# A nanobody against a DUF465 protein, substitution by substitution

Let's begin with an arginine. It sits on a helix of our target, a DUF465 domain-containing protein from Alcanivoracaceae, with one lysine next door and another a turn away. Side chains like these offer a binder two things: a charged tip to pair with and a long hydrocarbon stem to lean against.

Here is the target: MLGEIHSIHHEFPEHHARIDDLARSDPGFRSQIQEHDKLDKRIRGLELRESPIGDEEMEALKRHRLQLKDQILKRLLNGA

And here is the starting nanobody: QVQLQESGGGLVQPGGSLRLSCAASGFTVSTYIDSWVRQAPGEGREWVSDIMPDTGTAFYADSVKGRFTIARDNVKNTLYLLMDSLKSDDTAVYYCARFDGDDDTDYGILYWGQGTQVTVSS

In silico complex, binder last:
Amino acid sequence: MLGEIHSIHHEFPEHHARIDDLARSDPGFRSQIQEHDKLDKRIRGLELRESPIGDEEMEALKRHRLQLKDQILKRLLNGA
Amino acid sequence: QVQLQESGGGLVQPGGSLRLSCAASGFTVSTYIDSWVRQAPGEGREWVSDIMPDTGTAFYADSVKGRFTIARDNVKNTLYLLMDSLKSDDTAVYYCARFDGDDDTDYGILYWGQGTQVTVSS
Repeated sequence: MLGEIHSIHHEFPEHHARIDDLARSDPGFRSQIQEHDKLDKRIRGLELRESPIGDEEMEALKRHRLQLKDQILKRLLNGA
Repeated sequence: QVQLQESGGGLVQPGGSLRLSCAASGFTVSTYIDSWVRQAPGEGREWVSDIMPDTGTAFYADSVKGRFTIARDNVKNTLYLLMDSLKSDDTAVYYCARFDGDDDTDYGILYWGQGTQVTVSS
């Protein structure tokens, strides 16, 4: 699924209001969202517009995006 | 006008070291993912390294891991690539790139420098 958007809002549709509220009140959480979504855009740009990079390099970037997503999810569930 | 300008390339013997610099000017205050990318003659571009804007976490291609170090000086607005233990396979034009994901597009804006030649030859 090349070029698919994986922003935090797309990954957690059931948590939109909580994500927005927590990002508004917590600068650290807002930074985590922004970093994840910026990395997602970078990965998407590499997949769609740039010459291919090596598969191992792409997988490492995707693994980092997943780590950021997991940290964000932990915050969403623990702050409930 | 935004500009990225690389410097520090040159001719070096195998096993040698170089430090590349990339001066950024004209950019708004924002959070950027900064990168080094290289292109050998007749080949596609190879991603070398990224550095994250807030955490400063660095990522490296396996081909350079343990030999290259990316660093950013936010006061000087300068990106560095410290290259050690250079091999002939490292011969390429090295570009710095700056990714702005805060624009209105789905893919962001990727700014490129002009490139600096690194040649590793005996």

Our arginine is the target's Arg42. We number each chain sequentially, without an antibody numbering scheme. All the structures and binding effects here come from computation, and none from experiment. We compare each mutant with the parent, meaning the best design so far.

## Ile33 to Gln and Thr105 to Tyr

The first mutant combines Ile33 to Gln in the binder's CDR1 loop with Thr105 to Tyr in CDR3, and it comes out behind in the prediction. Neither it nor the starting design can be placed reliably on the target, so we have no contacts to explain why. The starting design remains the parent.

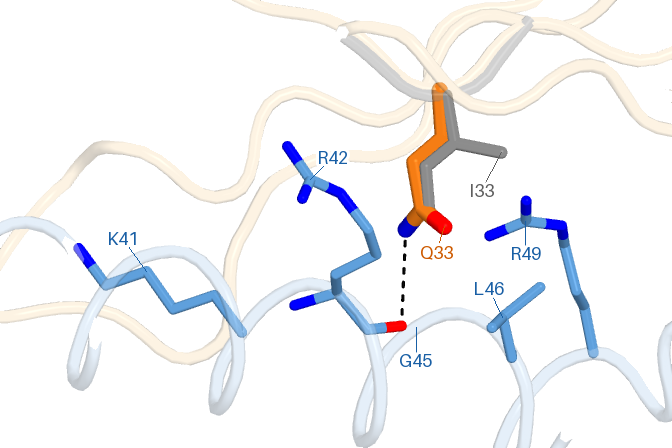
Ile33 to Gln, with the old binder laid onto the new pose, shows the old side chain in gray, the new in orange, and target residues including Lys41 and Arg42 in blue. Dashes in these pictures mark polar contacts in a single prediction; a bond that most other predictions lack is treated as absent in the text.

## Asp54 to Phe and Gly101 to Ala

Asp54 to Phe in CDR2, together with Gly101 to Ala in CDR3, is predicted to improve binding greatly. A well-defined complex now appears. Phe54 lies against the target's Ser31, Gln34, Glu35 and Lys38, with a backbone hydrogen bond to Glu35. Ala101 rests on target Lys38 and makes a backbone hydrogen bond to Lys41.

Plausibly, the ring covers a surface where aspartate would be repelled by Glu35, while alanine steadies a flexible loop. We cannot divide the credit here, and both go into the new parent.

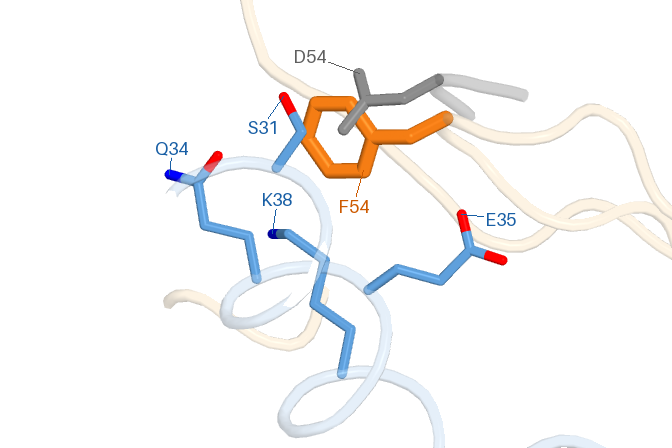
Asp54 to Phe is shown with target Ser31, Gln34, Glu35 and Lys38.

## Thr31 to Arg and Phe59 to Glu

Pairing Thr31 to Arg in CDR1 with Phe59 to Glu in CDR2 is expected to hurt badly. In the parent, Thr31 hydrogen-bonds to target Lys38, and Phe59 covers the target's Ala60, Leu61 and His64. The mutant has no dependable placement. Either a positive charge beside the lysine or a carboxylate on that largely nonpolar patch could be responsible.

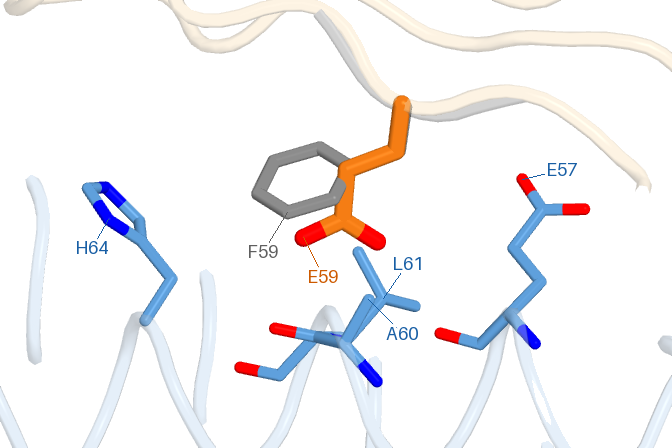
Phe59 to Glu is overlaid on the parent's pose beside target Glu57, Ala60, Leu61 and His64.

## Phe54 to Gly and Phe59 to Tyr

With Phe54 to Gly and Phe59 to Tyr, the binder falls far behind in the prediction and loses its defined pose. Glycine removes the ring that lay along the target from Ser31 to Lys38, while tyrosine adds a hydroxyl near target Leu61. The first looks more drastic, but this pair cannot tell us which costs more.

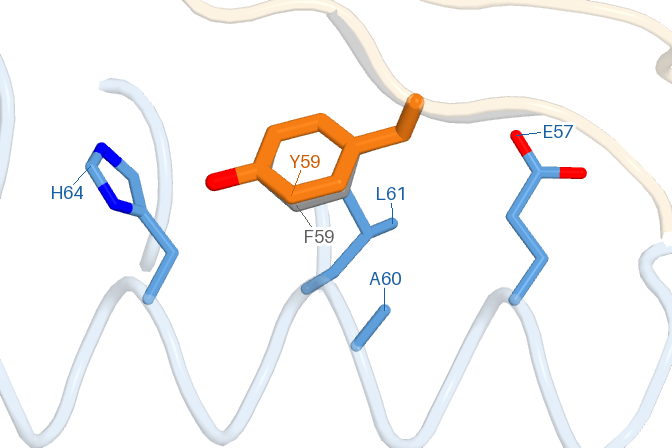
Phe59 to Tyr is laid onto the parent's pose near target Glu57, Ala60, Leu61 and His64.

## Phe54 to Leu

On its own, Phe54 to Leu is predicted to impair binding. Leucine keeps the contacts with target Ser31, Gln34 and Glu35 but no longer reaches Lys38. Farther off, binder Asp106 loses its backbone hydrogen bond to target Arg44. Both side chains are hydrophobic, so I infer that the breadth of the flat ring matters. We keep Phe54.

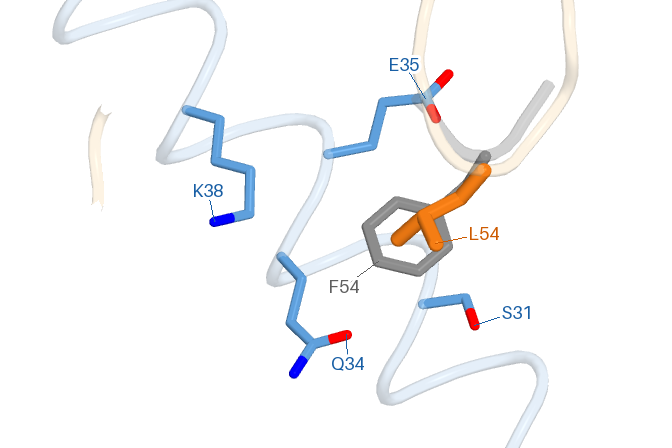
Phe54 to Leu appears against target Ser31, Gln34, Glu35 and Lys38.

## Phe54 to Tyr and Thr55 to Tyr

Now take two neighbors, Phe54 to Tyr and Thr55 to Tyr, which together are expected to hurt severely. The parent's Thr55 nestles against target Glu35 and hydrogen-bonds to it through both backbone and side chain. The mutant yields no convincing complex. A bulky ring may be unable to reproduce that close fit, although the extra hydroxyl at 54 could also contribute.

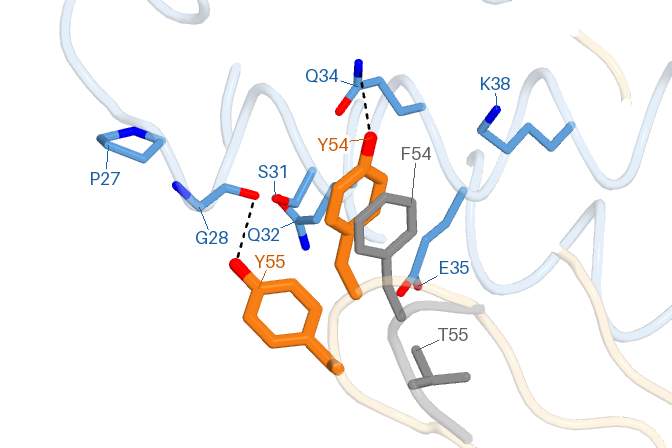
Phe54 to Tyr and Thr55 to Tyr are drawn with target residues including Ser31, Gln34, Glu35 and Lys38.

## Met52 to Phe

Met52 to Phe, in CDR2, leaves predicted binding about the same. The ring keeps methionine's contacts with target Glu35, Leu39 and His64 and adds Leu61, while other binder residues pick up contacts with target Glu56 and Glu57. In exchange, Ile33 comes away from target Arg42, Phe54 leaves Lys38, and Thr55 loses its side-chain hydrogen bond to Glu35. Gains and losses seem to cancel, and Met52 stays.

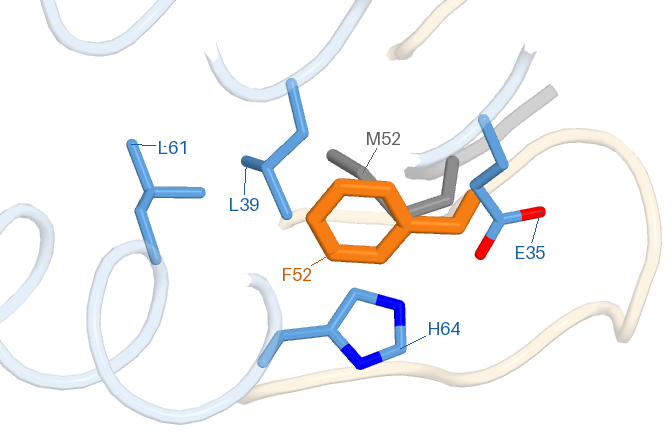
Met52 to Phe is shown among target Glu35, Leu39, Leu61 and His64.

## Thr31 to Glu and Ile109 to Thr

The mutant carrying Thr31 to Glu in CDR1 and Ile109 to Thr in CDR3 comes out ahead in the prediction. Glu31 keeps the backbone hydrogen bond to target Lys38 but gives up threonine's side-chain bond. Position 109 has no persistent target contact in either form, and the binder's framework Asp62 gains a backbone hydrogen bond to target Glu57.

A negative charge may suit the nearby lysines, but no salt bridge appears, and the contacts do not settle the cause. Both substitutions carry forward.

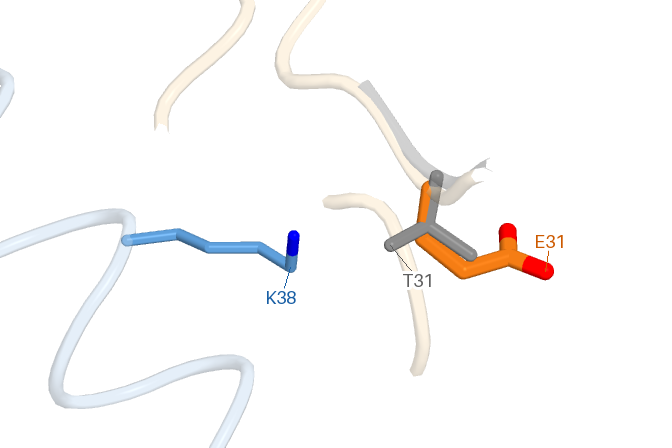
Thr31 to Glu is drawn beside target Lys38.

## Phe99 to Trp

In CDR3, Phe99 to Trp is expected to hurt. Either ring lies against target Lys41 and Arg42, but with tryptophan, binder Ile33 loses contact with target Lys38. The larger ring finds no new partner and may disturb the packing around it, so the parent keeps phenylalanine.

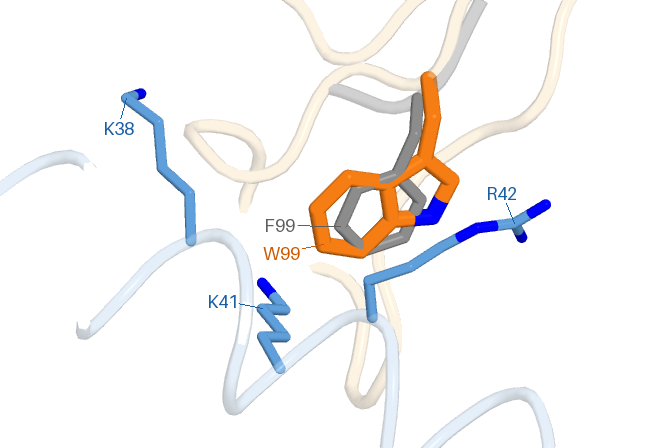
Phe99 to Trp appears with target Lys38, Lys41 and Arg42.

## Asp34 to Met

Asp34 to Met, in the binder's CDR1, is predicted to improve binding. The contacts do not explain this, since neither residue steadily touches the target. In fact, Ile33 parts from target Leu39, and Phe54 loses both its contact with Lys38 and its backbone bond to Glu35. Perhaps methionine supports the loop from within the nanobody. This mutant becomes the parent.

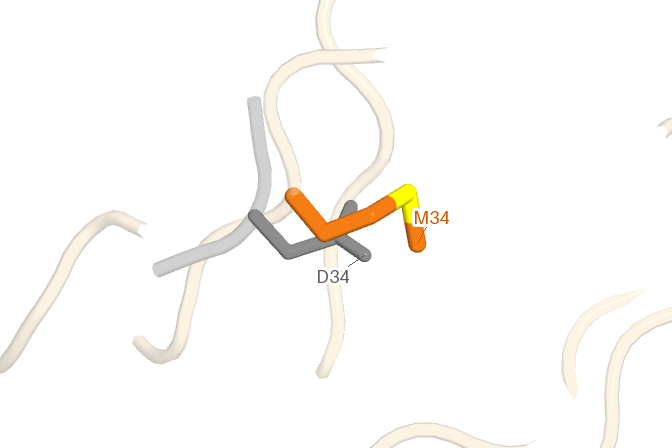
Asp34 to Met is shown with no target residue close enough to draw.

## Leu110 to Phe

Leu110 to Phe, in CDR3, comes out roughly level in the prediction. Leucine only grazes target Arg42, whereas phenylalanine settles against it. Binder Ala101 and Tyr107 also gain packing with target Lys41 and Arg49, respectively. However, binder Ser35 loses its hydrogen bond to Arg42, which may offset those gains. We stay with Leu110.

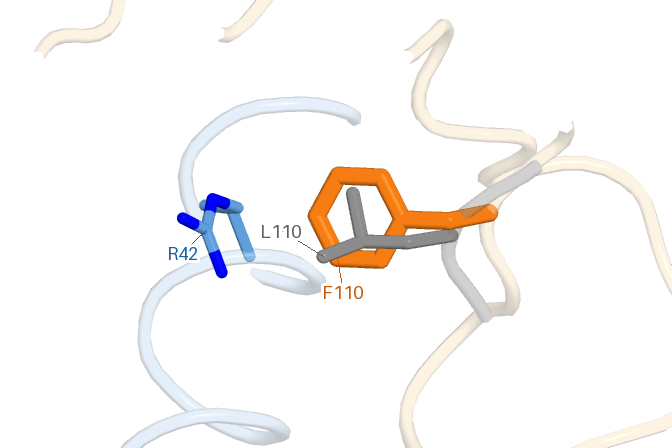
Leu110 to Phe is drawn next to target Arg42.

## Pro53 to His and Phe99 to Glu

Combining Pro53 to His in CDR2 with Phe99 to Glu in CDR3 is predicted to impair binding sharply. Histidine extends proline's contact with target Glu35 to Gln34 and Lys38. Glu99, though, merely brushes Lys38, Lys41 and Arg42, and binder Ala101 loses its hold on both lysines, despite some new contacts elsewhere.

You might expect an acid to suit this basic patch. One reading is that covering the hydrocarbon stems matters more at 99, but losing proline's rigidity could also be costly.

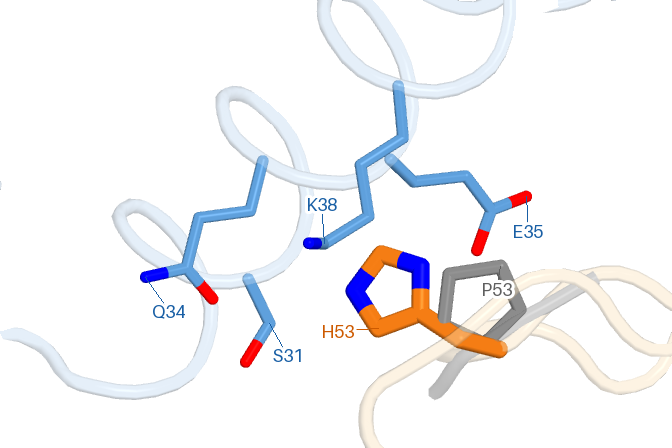
Pro53 to His is shown with target Ser31, Gln34, Glu35 and Lys38.

## Phe54 to Asp and Phe59 to Tyr

Phe54 to Asp plus Phe59 to Tyr puts the binder far behind in the prediction, with no reliable pose. Aspartate removes the ring from target Ser31, Gln34 and Glu35 and probably brings like charges together. Notice that Tyr59 again accompanies the loss of Phe54, so its own effect remains unknown.

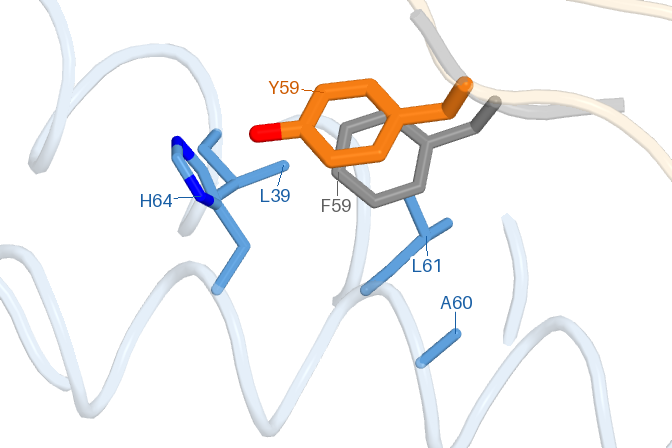
Phe59 to Tyr appears beside target Leu39, Ala60, Leu61 and His64.

## Asp103 to Tyr

A single substitution in CDR3, Asp103 to Tyr, is expected to hurt a great deal. Aspartate holds target Lys41 through a salt bridge and a backbone hydrogen bond, while tyrosine hardly reaches it. The whole binder shifts, and over in CDR2, Phe54 loses its packing and Thr55 its backbone bond to target Glu35. This suggests that the charge pair helps align the entire interface.

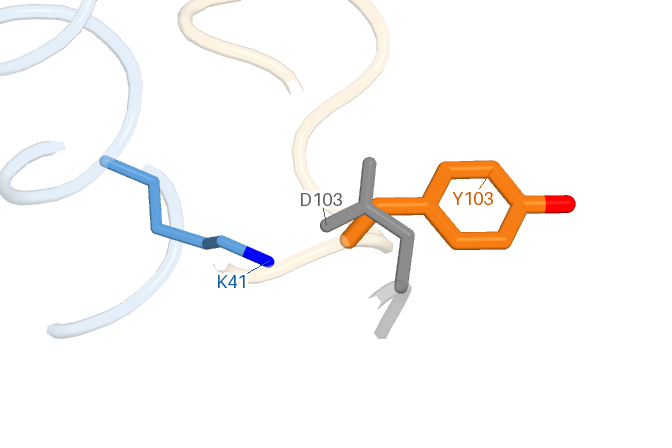
Asp103 to Tyr is drawn with target Lys41.

## Ala101 to Trp

For Ala101 to Trp, the prediction is impaired binding. Tryptophan leans on target Lys41 and Arg44, giving up alanine's contact with Lys38 and its backbone bond to Lys41. Binder Asp103 and Thr105 lose their backbone bonds to Lys41 too, and Asp106 trades its backbone bond to Arg44 for a salt bridge. The bulk seems to pry CDR3 away from the helix, and Ala101 stays.

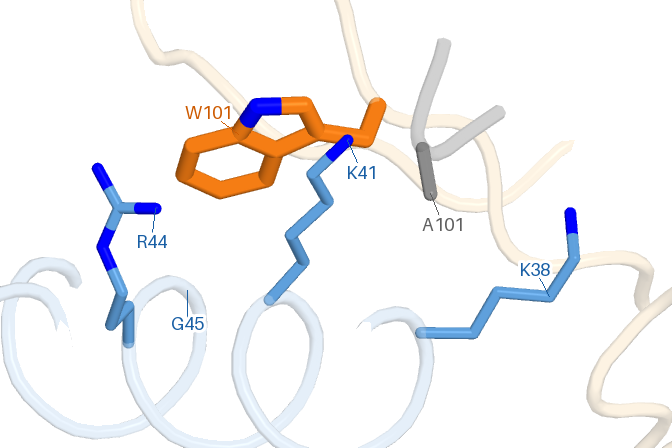
Ala101 to Trp is shown among target Lys38, Lys41, Arg44 and Gly45.

## Ser35 to Asp and Gly108 to Met

Together, Ser35 to Asp in CDR1 and Gly108 to Met in CDR3 come out far behind in the prediction. In the parent, Ser35 hydrogen-bonds to target Arg42, and Gly108 skims Lys41 and Arg49. The mutant cannot be placed with confidence. Arg42 already pairs with binder Asp50, so another acid may be unwelcome, or methionine may not fit where glycine lets the loop turn.

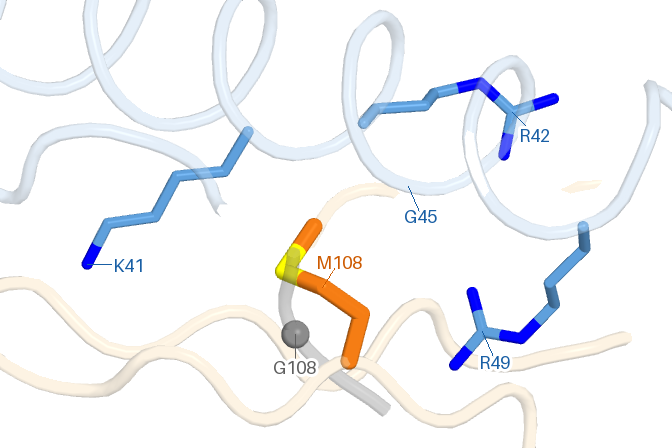
Gly108 to Met appears with target Lys41, Arg42, Gly45 and Arg49.

## Phe59 to Gln and Leu110 to Asp

Phe59 to Gln with Leu110 to Asp is predicted to impair binding heavily, leaving no trustworthy pose. Glutamine removes the ring from target Ala60, Leu61 and His64, and aspartate puts a charge where leucine lightly met Arg42. Lost nonpolar surface is a likely cause, though we cannot assign it to one position. The parent stands.

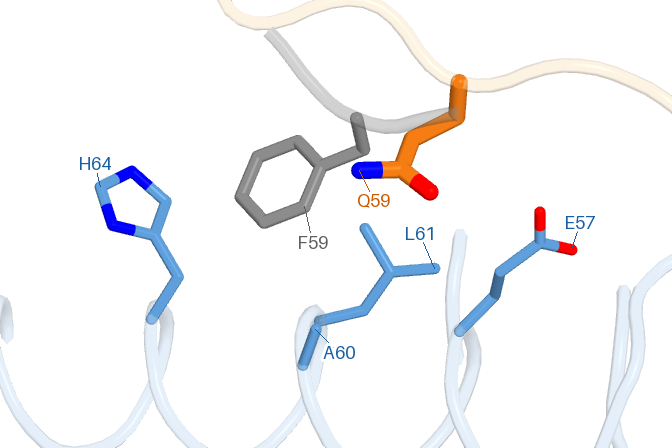
Phe59 to Gln is drawn near target Glu57, Ala60, Leu61 and His64.

## What this target wants from a binder

The best design carries Thr31 to Glu, Asp34 to Met, Asp54 to Phe, Gly101 to Ala and Ile109 to Thr. It comes out far ahead of the start in the prediction, with a confidently modelled interface.

Here is its sequence: QVQLQESGGGLVQPGGSLRLSCAASGFTVSEYIMSWVRQAPGEGREWVSDIMPFTGTAFYADSVKGRFTIARDNVKNTLYLLMDSLKSDDTAVYYCARFDADDDTDYGTLYWGQGTQVTVSS

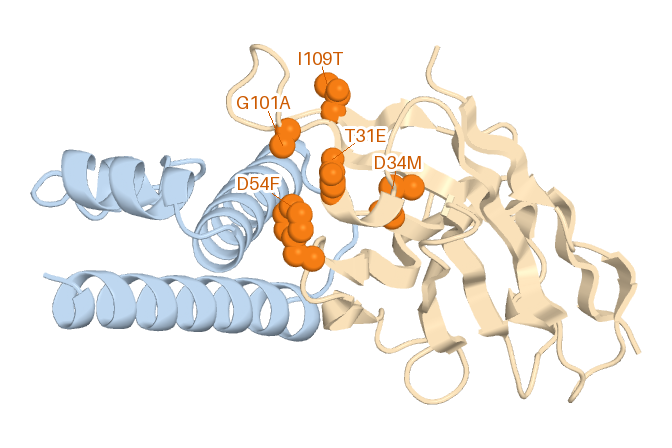
The whole final complex shows the target in pale blue and the binder in pale orange, with side chains that differ from the start as orange spheres.

Around the target's Lys38, Lys41 and Arg42, the predictions favor engaging both tips and stems. On the binder, that means acids at 103 and 50 for salt bridges, serine at 35 for a hydrogen bond, and Ile33 and Phe99 for packing. A small residue at 101 appears to keep the CDR3 backbone within bonding distance.

Around the target's Glu35, they favor phenylalanine at binder position 54 and a compact hydrogen-bonding residue at 55. The target's Ala60, Leu61 and His64 seem to want the binder's Phe59, although 35, 55 and 59 only ever change alongside other positions. Away from direct contact, methionine is preferred to aspartate at binder position 34.

The predictions argue against extra bulk at 99 or 101, against giving up the acid at 103, and, less certainly, against replacing the interface phenylalanines with polar side chains. Larger rings at 52 and 110 add packing at the expense of a hydrogen bond, with no expected gain in binding.